# Side-chain swaps in a minibinder against N-(5'-phosphoribosyl)anthranilate isomerase

This site on bacterial N-(5'-phosphoribosyl)anthranilate isomerase mixes hydrophobic side chains with charges of both signs, spread over loops and helices. A binder must cover the greasy parts without stranding polar groups away from water or a partner.

Target sequence: MRIENRIKTKIKICGLRRREDILAVNESGPDYCGFIIEFPKSFRSVTAEKVRELVKELSPEIQPVGVFVNASMELVTGLLNDGTLAAAQLHGQEDETYIRELKQLSDKPIIKAFSVKTAEDIEKAVQSPADYILLDQGSGGTGKTFDWSLIPEIERPFFLAGGIGALNMKQAIYEIRPYAVDLSSSVETEKWKDPKKIRQVVDIVRRI

Starting binder, a helical protein of 79 residues: MESKEERLQRLVEMLADLYEEEVRRFREENGGEPSDEDERRLFARALRENRKYMTPEEAQQLFDPLLEQAIALLKRRNQ

Folding the sequences together gives this model.
């Protein structure tokens, strides 16, 4: 009986946009950090030039993930192939053709995000040609969870996002068993990343 | 009529029973012992079934003591 043995779930801290955010993640050491790139509808968005600057100070143990919403192939491949990003997360309406083309232009992992409202949404997501899928609440970026009872046993690696924080992360890891948990607003104070909250959630994941 | 402590104890015992049933079924279907990864998967199934007897708020509030006490109970039963 070894159910309490260390669970190796990864943690991603998303929505970094300033040097202080880099310093915070360097201190706590999540597996991934995320940048929302060239998407001005998000107040967390940064330019491509800003992310190139920020990543220079990022600890080499942390993998920078670029989050894109219907971005041009040139923008995505440029940041992957110049070494700025370790992976791309496609959070818009990018279809399988886009994903397959991106795979021909870069070796880096692709994460495809899906808004979940029904079990059918998850069944479609599982069929994606992306290297990883990300299951998110239907509205995205609202800080609320979707109904996790919709999630079947999934036989491929997936990120679980949407409303995950210190109070429910342990439950998500034990019940849902994602490859990784993805956190953003739950580690913020007044819409800025809070180093103490980031350290708290990274510590929780490492101690499970 | 049931105190919060009595309710937690009942949920703990149910979770342990559900997990032991998952393990017995695994042994019957596979002819061997579950690996560490199998045990985590089977425990996740037991947790999901156990959760059906709680509201979402209660499940979140009770999760830590439920997990700790069920693991302790399973260790005692396995000695």
């Amino acid at each position: 009986m070894r159910i309490e043995n260390r669970i190796k779930t990864k943690i991603k801290i998303c929505g970094l946009r300033r040097r202080e955010d880099i310093l915070a993640v360097n201190e706590s050491g999540p597996d991934y950090c995320g940048f929302i790139i060239e998407f001005p509808k998000s107040f967390r968005s940064v330019t491509a030039e800003k992310v190139r600057e920020l990543v220079k100070e990022l600890s080499p143990e942390i993998q920078p993930v670029g989050v894109f919403v219907n971005a041009s192939m040139e923008l995505v491949t440029g940041l992957l192939n110049d070494g700025t990003l370790a992976a791309a997360q496609l959070h818009g309406q990018e279809d399988e053709t886009y994903i397959r083309e991106l795979k021909q232009l870069s070796d880096k992992p692709i994460i495809k995000a899906f808004s979940v409202k029904t079990a059918e949404d998850i069944e479609k997501a599982v069929q994606s040609p992306a290297d990883y899928i990300l299951l998110d609440q239907g509205s995205g970026g609202t800080g609320k969870t979707f109904d996790w009872s919709l999630i079947p046993e999934i036989e491929r690696p997936f990120f679980l996002a949407g409303g995950i924080g210190a109070l429910n992360m342990k439950q998500a890891i034990y019940e849902i068993r994602p490859y990784a948990v993805d956190l953003s607003s739950s580690v913020e104070t007044e819409k800025w990343k809070d180093p103490k909250k980031i350290r708290q959630v990274v510590d929780i994941v490492r101690r499970i | 009529m049931e105190s919060k402590e009595e309710r937690l104890q009942r949920l703990v015992e149910m979770l342990a029973d559900l997990y032991e049933e998952e393990v017995r079924r695994f042994r019957e279907e596979n002819g061997g012992e579950p690996s560490d990864e199998d045990e985590r998967r089977l425990f996740a199934r037991a947790l999901r079934e156990n959760r059906k007897y709680m509201t979402p708020e209660e499940a979140q509030q009770l999760f830590d003591p439920l997990l700790e006490q069920a693991i302790a109970l399973l260790k005692r039963r396995n000695q």

The structures and binding effects described here may be plausible, but all are computed, not measured. Every swap is made in the binder, on the best design so far, called the baseline. Target residues are labelled as such.

## Design 1: p.Arg40Gln, p.Arg48Trp, p.Phe63Thr

Arg40 rests on target Ile7, Arg48 hydrogen-bonds to the backbone of target Ile151 and Glu175, and Phe63 covers target Lys170, Gln171 and Tyr174. The design scores far below the baseline. No reliable pose emerges, and with three contacts altered together, no single swap can be blamed.

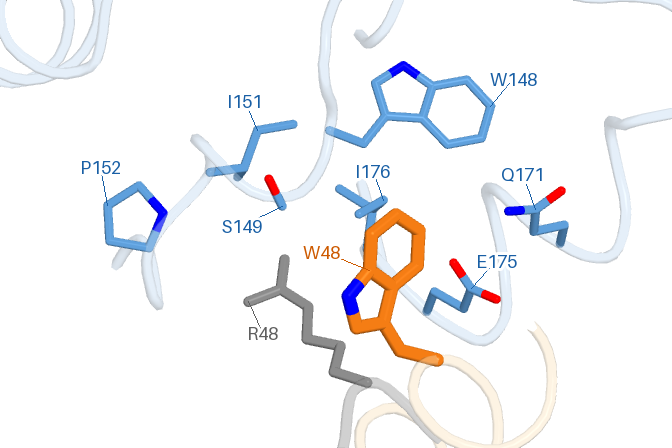
The p.Arg48Trp swap near target Trp148, Ile151 and Glu175, with the old side chain gray, the new one orange and target residues blue. These views use one predicted model apiece and draw its polar contacts as dashes; the description keeps to bonds found in a majority of the models.

## Design 2: p.Glu37Gln, p.Leu67Glu

Glu37 grazes target Arg177, while Leu67 lies against target Lys170 and Tyr174. Predicted affinity decreases sharply. The binder's placement is uncertain, possibly because a carboxylate is costly to bury against an aromatic ring.

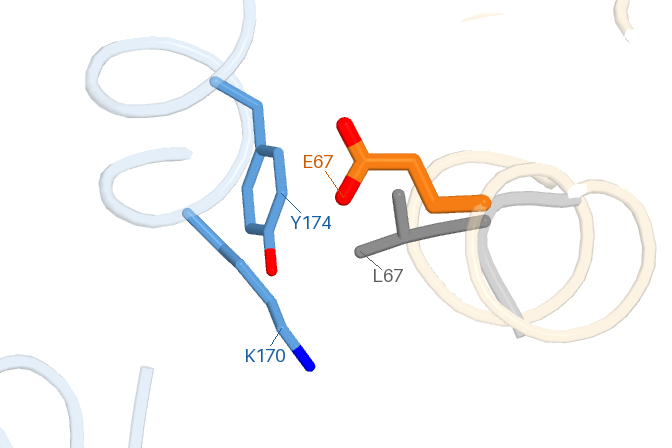
The p.Leu67Glu swap, overlaid on the baseline pose beside target Lys170 and Tyr174.

## Design 3: p.Arg48His, p.Leu67Ile, p.Leu74Phe

Arg48 bonds to the target backbone, Leu67 meets target Lys170 and Tyr174, and Leu74 brushes target Met1 and Ile3. By the model, this design is much less likely to bind. It has no dependable pose. Histidine may be too short to replace arginine, though the other swaps could contribute.

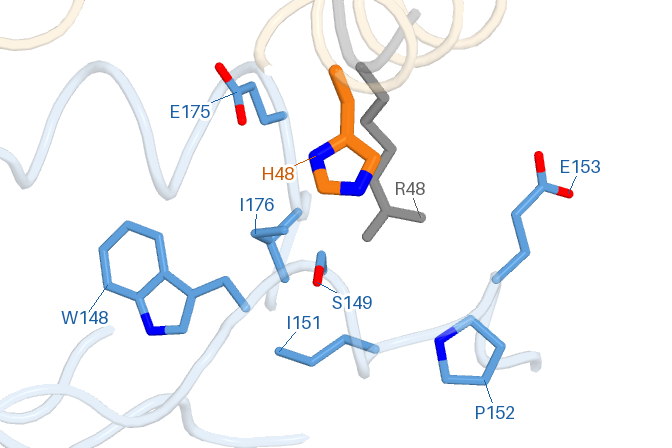
The p.Arg48His swap on the baseline pose, near target Ile151 and Glu175.

## Design 4: p.Asp38Glu, p.Glu39Tyr

In helix 2, Asp38 has no steady partner, while Glu39 hydrogen-bonds to the backbone of target Met1 and Arg2. The pair scores far below the baseline. The geometry is unresolved, but tyrosine may fit poorly against the target's N-terminus.

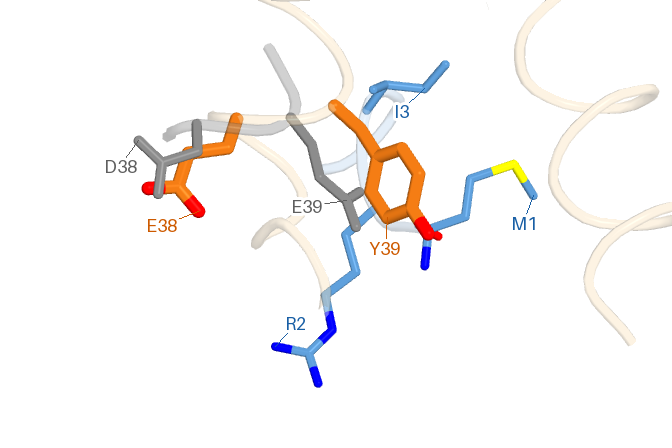
The p.Glu39Tyr and p.Asp38Glu swaps on the baseline pose, with target Met1, Arg2 and Ile3.

## Design 5: p.Tyr19Phe, p.Leu67Phe

Tyr19 in helix 1 touches target Ile3, and Leu67 in helix 3 touches target Lys170 and Tyr174. Predicted affinity is about unchanged, and the baseline stays. The binder adopts a different pose in which neither phenylalanine makes steady contact, so the tie does not show that they suit the original interface.

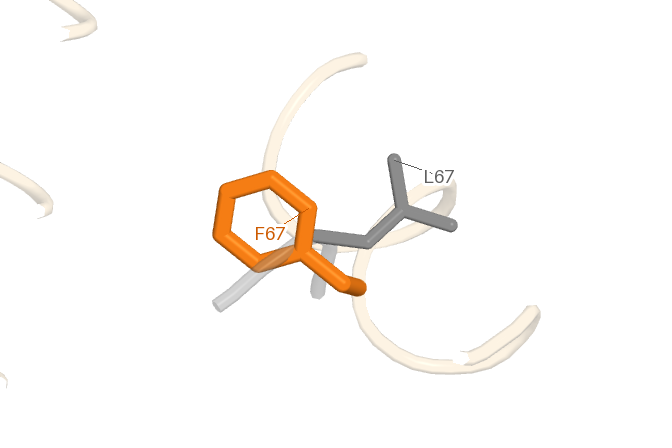
The p.Leu67Phe swap, with the old binder laid onto the new pose and no target residue close enough to draw.

## Design 6: p.Glu39Ile, p.Arg45His

Glu39 bonds to the target's N-terminal backbone, and Arg45 forms a salt bridge with target Glu153. Predicted affinity decreases greatly. No convincing complex appears, plausibly because isoleucine's side chain cannot hydrogen-bond and histidine is mostly uncharged.

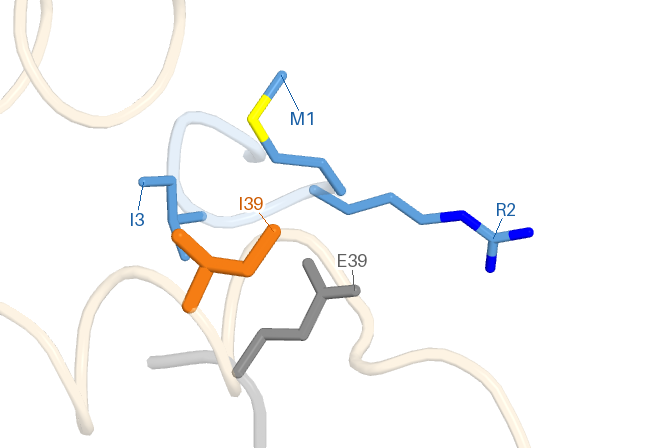
The p.Glu39Ile swap on the baseline pose, beside target Met1, Arg2 and Ile3.

## Design 7: p.Arg40Gln, p.Asp64Asn

Arg40 in helix 2 leans on target Ile7, and Asp64 in helix 3 pairs with target Lys170. This design scores far above the baseline and replaces it. Gln40 keeps the contact with target Ile7 and adds a hydrogen bond to the backbone of target Asn5, while Asn64 only skims target Lys170. A neutral amide may suit this arginine-rich target loop better than another positive charge. Neither swap is isolated, although design 1's loss now seems attributable to position 48 or 63.

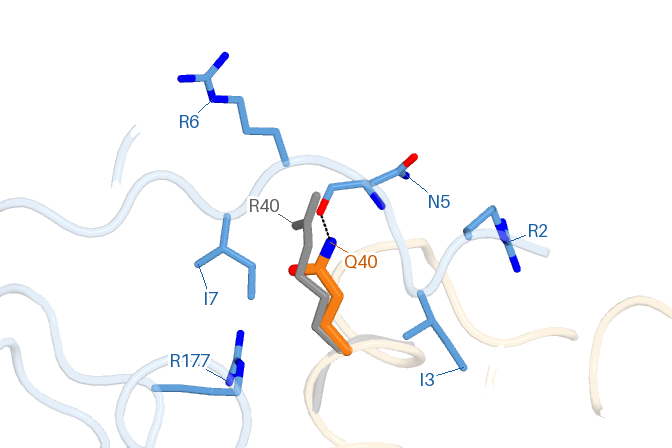
The p.Arg40Gln swap among target Ile3, Asn5, Ile7 and Arg177.

## Design 8: p.Ser35Asn, p.Phe63Trp

Ser35, in a loop, lightly touches target Arg2, and Phe63 spans target Lys170, Gln171 and Tyr174. The model finds binding less likely. Asn35 has no steady partner, Trp63 loses target Tyr174 while keeping the other two, and Leu74 leaves target Met1. The larger ring may unseat helix 3.

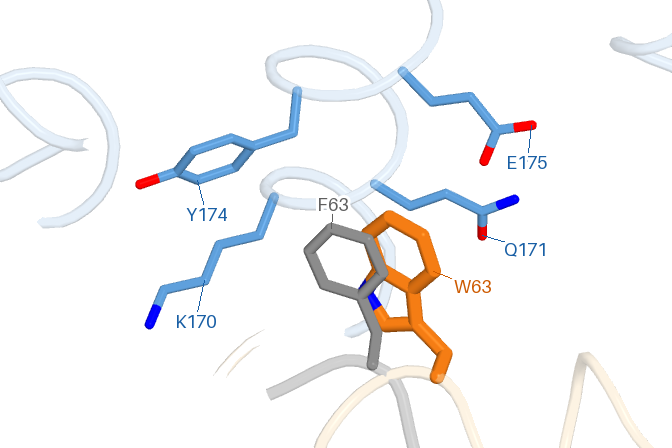
The p.Phe63Trp swap beside target Lys170, Gln171 and Tyr174.

## Design 9: p.Tyr19Asn, p.Phe43Pro

Both original rings contact target Ile3, and Phe43 also reaches target Tyr174. Predicted affinity decreases steeply, leaving no trustworthy pose. Two aromatic surfaces disappear, and proline probably distorts helix 2.

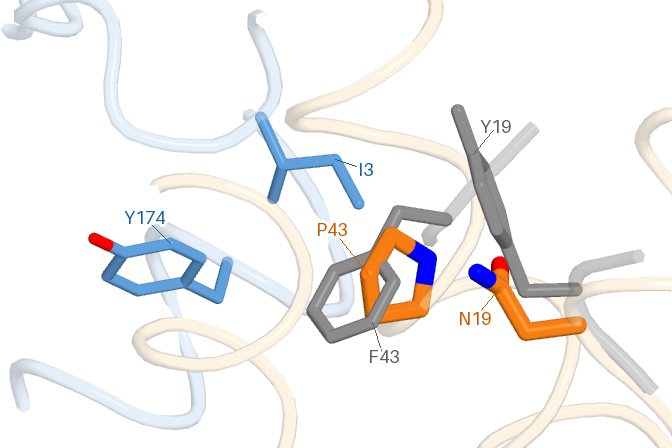
The p.Phe43Pro and p.Tyr19Asn swaps on the baseline pose, with target Ile3 and Tyr174.

## Design 10: p.Lys4Arg, p.Gln69Arg

Neither Lys4 in helix 1 nor Gln69 in helix 3 steadily contacts the target. Predicted affinity increases, and both swaps join the baseline. The arginines make no lasting contact either, so the interface does not explain the gain.

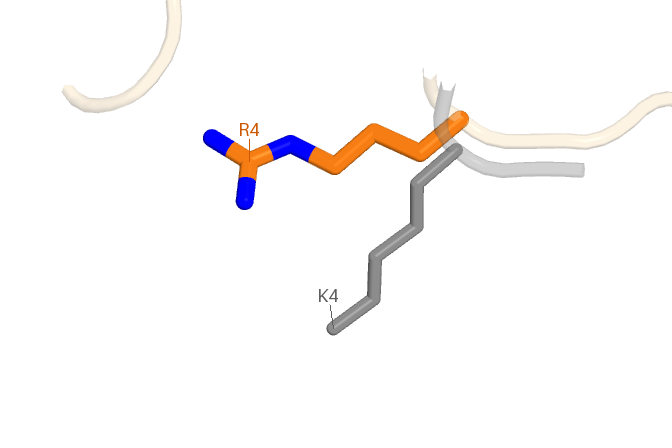
The p.Lys4Arg swap, with no target residue near enough to draw.

## Design 11: p.Ala70Val, p.Ile71Leu

In helix 3, Ala70 has no regular partner, while Ile71 sits against target Ile3 and Glu4. The result scores far below the baseline. The model cannot place it reliably. Leucine preserves hydrophobicity, so its different branching may be the difficulty.

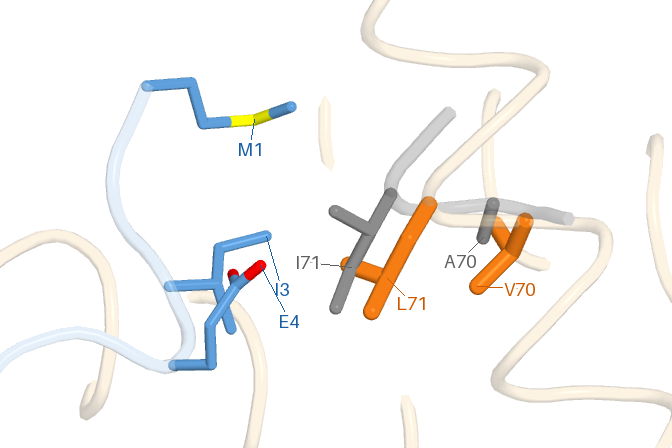
The p.Ile71Leu and p.Ala70Val swaps near target Met1, Ile3 and Glu4.

## Design 12: p.Leu47Met, p.Arg48Val, p.Asn78Val

Leu47 lies on target Tyr174 and Glu175, Arg48 bonds to the backbone of target Ile151 and Glu175, and Asn78 lacks steady contact. Binding becomes much less likely by the model, with no settled pose. Valine, like tryptophan and histidine earlier, probably cannot reproduce arginine's long-reaching hydrogen bonds, though none is tested alone.

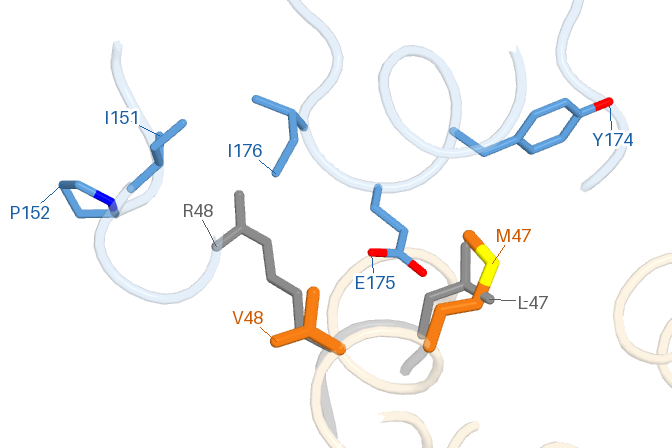
The p.Arg48Val and p.Leu47Met swaps near target Ile151, Tyr174 and Glu175.

## Design 13: p.Asp36Glu, p.Leu67Phe

Asp36 forms a salt bridge with target Arg2 and a hydrogen bond with target Asn5, while Leu67 touches target Tyr174. A large decrease in predicted affinity follows, and the pose is uncertain. Glutamate's extra length may misplace the charge, or phenylalanine may disturb the fit, consistent with the altered pose of design 5.

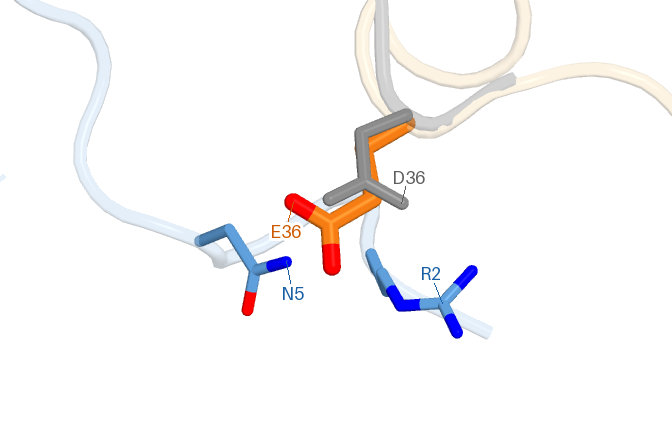
The p.Asp36Glu swap on the baseline pose, beside target Arg2 and Asn5.

## Design 14: p.Asp36Gly, p.Leu74Lys

Asp36 engages target Arg2 and Asn5, and Leu74 rests on target Met1. This combination scores far below the baseline. The binder sits differently, with neither new residue in steady contact. Losing a salt bridge and a hydrophobic contact together probably releases the target's N-terminus.

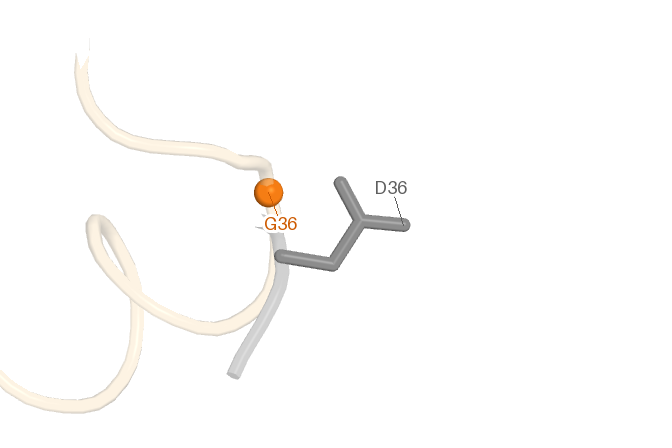
The p.Asp36Gly swap, with the old binder laid onto the new pose and no target residue within drawing range.

## Design 15: p.Tyr53Gln, p.Ala70Val, p.Ile71Met

Tyr53 and Ala70 lack steady target contacts, while Ile71 meets target Ile3 and Glu4. By the model, this design is more likely to bind, and it becomes the baseline. Of the new residues, only Met71 makes steady contact, with target Ile3. Because Val70 also appears in design 11, flexible, unbranched methionine may fit where leucine does not, but Gln53 could also contribute.

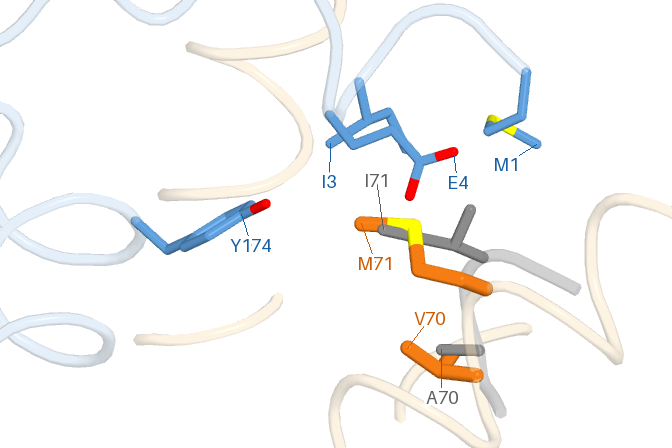
The p.Ile71Met and p.Ala70Val swaps near target Ile3, Glu4 and Tyr174.

## Design 16: p.Tyr19Leu, p.Asn64Arg

Tyr19 contacts target Ile3, and Asn64 just reaches target Lys170. Predicted affinity decreases sharply. No clear pose is found, but Arg64 may repel that lysine, and leucine may not fill the ring's place.

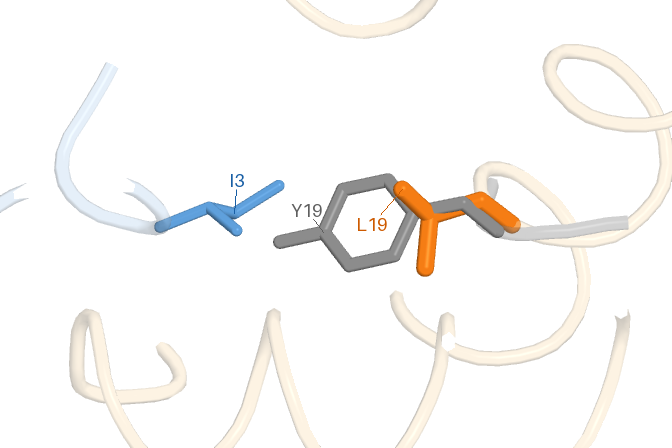
The p.Tyr19Leu swap on the baseline pose, beside target Ile3.

## Design 17: p.Glu39Tyr, p.Gln60Lys

Glu39 now only brushes target Arg2 and Ile3, while Gln60 lies against target Asn168. The design scores far below the baseline. Tyr39 rests on target Arg2, Lys60 grazes target Gln171, and Asp36 gains a hydrogen bond to target Asn5. These contacts do not explain so large a loss, though design 4 also fares poorly with Tyr39.

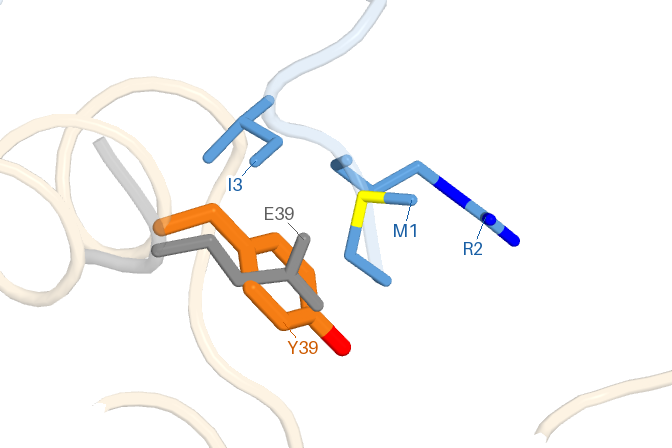
The p.Glu39Tyr swap beside target Met1, Arg2 and Ile3.

## Design 18: p.Tyr19Phe, p.Ala44Leu

Tyr19 touches target Ile3, and Ala44 nestles against target Glu175 and Arg177. The model makes binding far less likely and offers no reliable pose. Since Phe19 appears in design 5 without a net loss, crowding by Leu44 is the likelier cause.

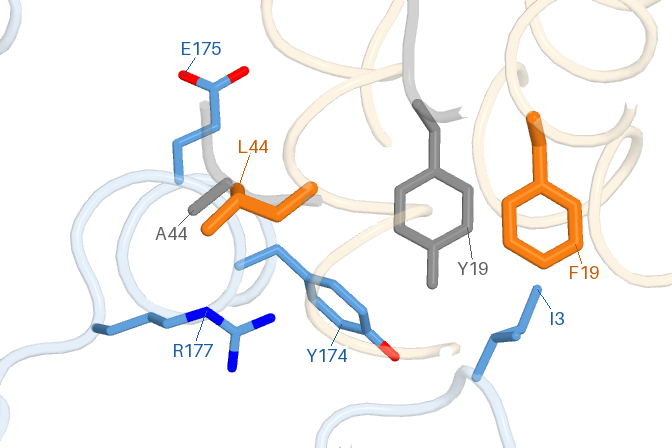
The p.Ala44Leu and p.Tyr19Phe swaps with target Ile3, Tyr174, Glu175 and Arg177.

## The resulting binder and what the target wants

Design 15 is the overall best and scores far above the start, with a confidently predicted interface. It carries p.Lys4Arg, p.Arg40Gln, p.Tyr53Gln, p.Asp64Asn, p.Gln69Arg, p.Ala70Val and p.Ile71Met.

Final sequence: MESREERLQRLVEMLADLYEEEVRRFREENGGEPSDEDEQRLFARALRENRKQMTPEEAQQLFNPLLERVMALLKRRNQ

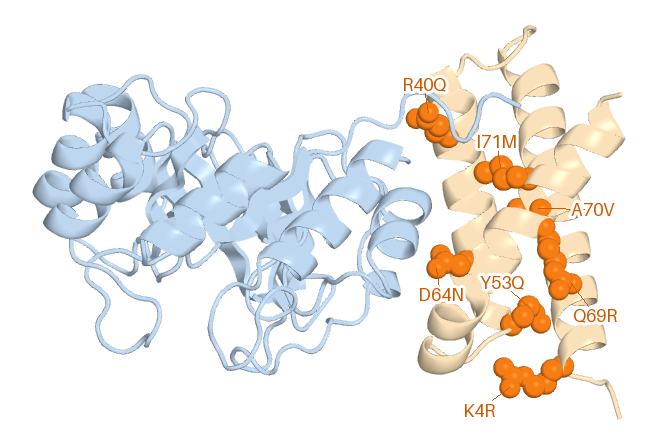
The final complex, with the target pale blue, the binder pale orange and side chains that differ from the start as orange spheres.

The predictions favor a closely fitted hydrophobic centre over target Ile3 and Tyr174. Binder Phe43 bridges the two, with Tyr19 and Met71 on the isoleucine and Leu47, Phe63 and Leu67 on the tyrosine. Leu74 covers target Met1, and small Ala44 fits against target Glu175 and Arg177.

Around this centre, they favor polar side chains of matching charge and reach: short, acidic Asp36 for target Arg2, neutral Gln40 for the backbone of target Asn5, and Arg45, Arg48 and Arg51 for the acidic patch at target Glu153 and Glu175. The salt bridge to target Lys170 appears dispensable.

Because the swaps come in groups, the cautions are inferences. The predictions disfavor proline in helix 2, extra bulk at binder positions 44 and 63, charge at 67 or 74, tyrosine at 39, and replacing Asp36 or Arg48. Even conservative swaps such as p.Ile71Leu accompany large predicted losses, so shape deserves as much attention as chemical class.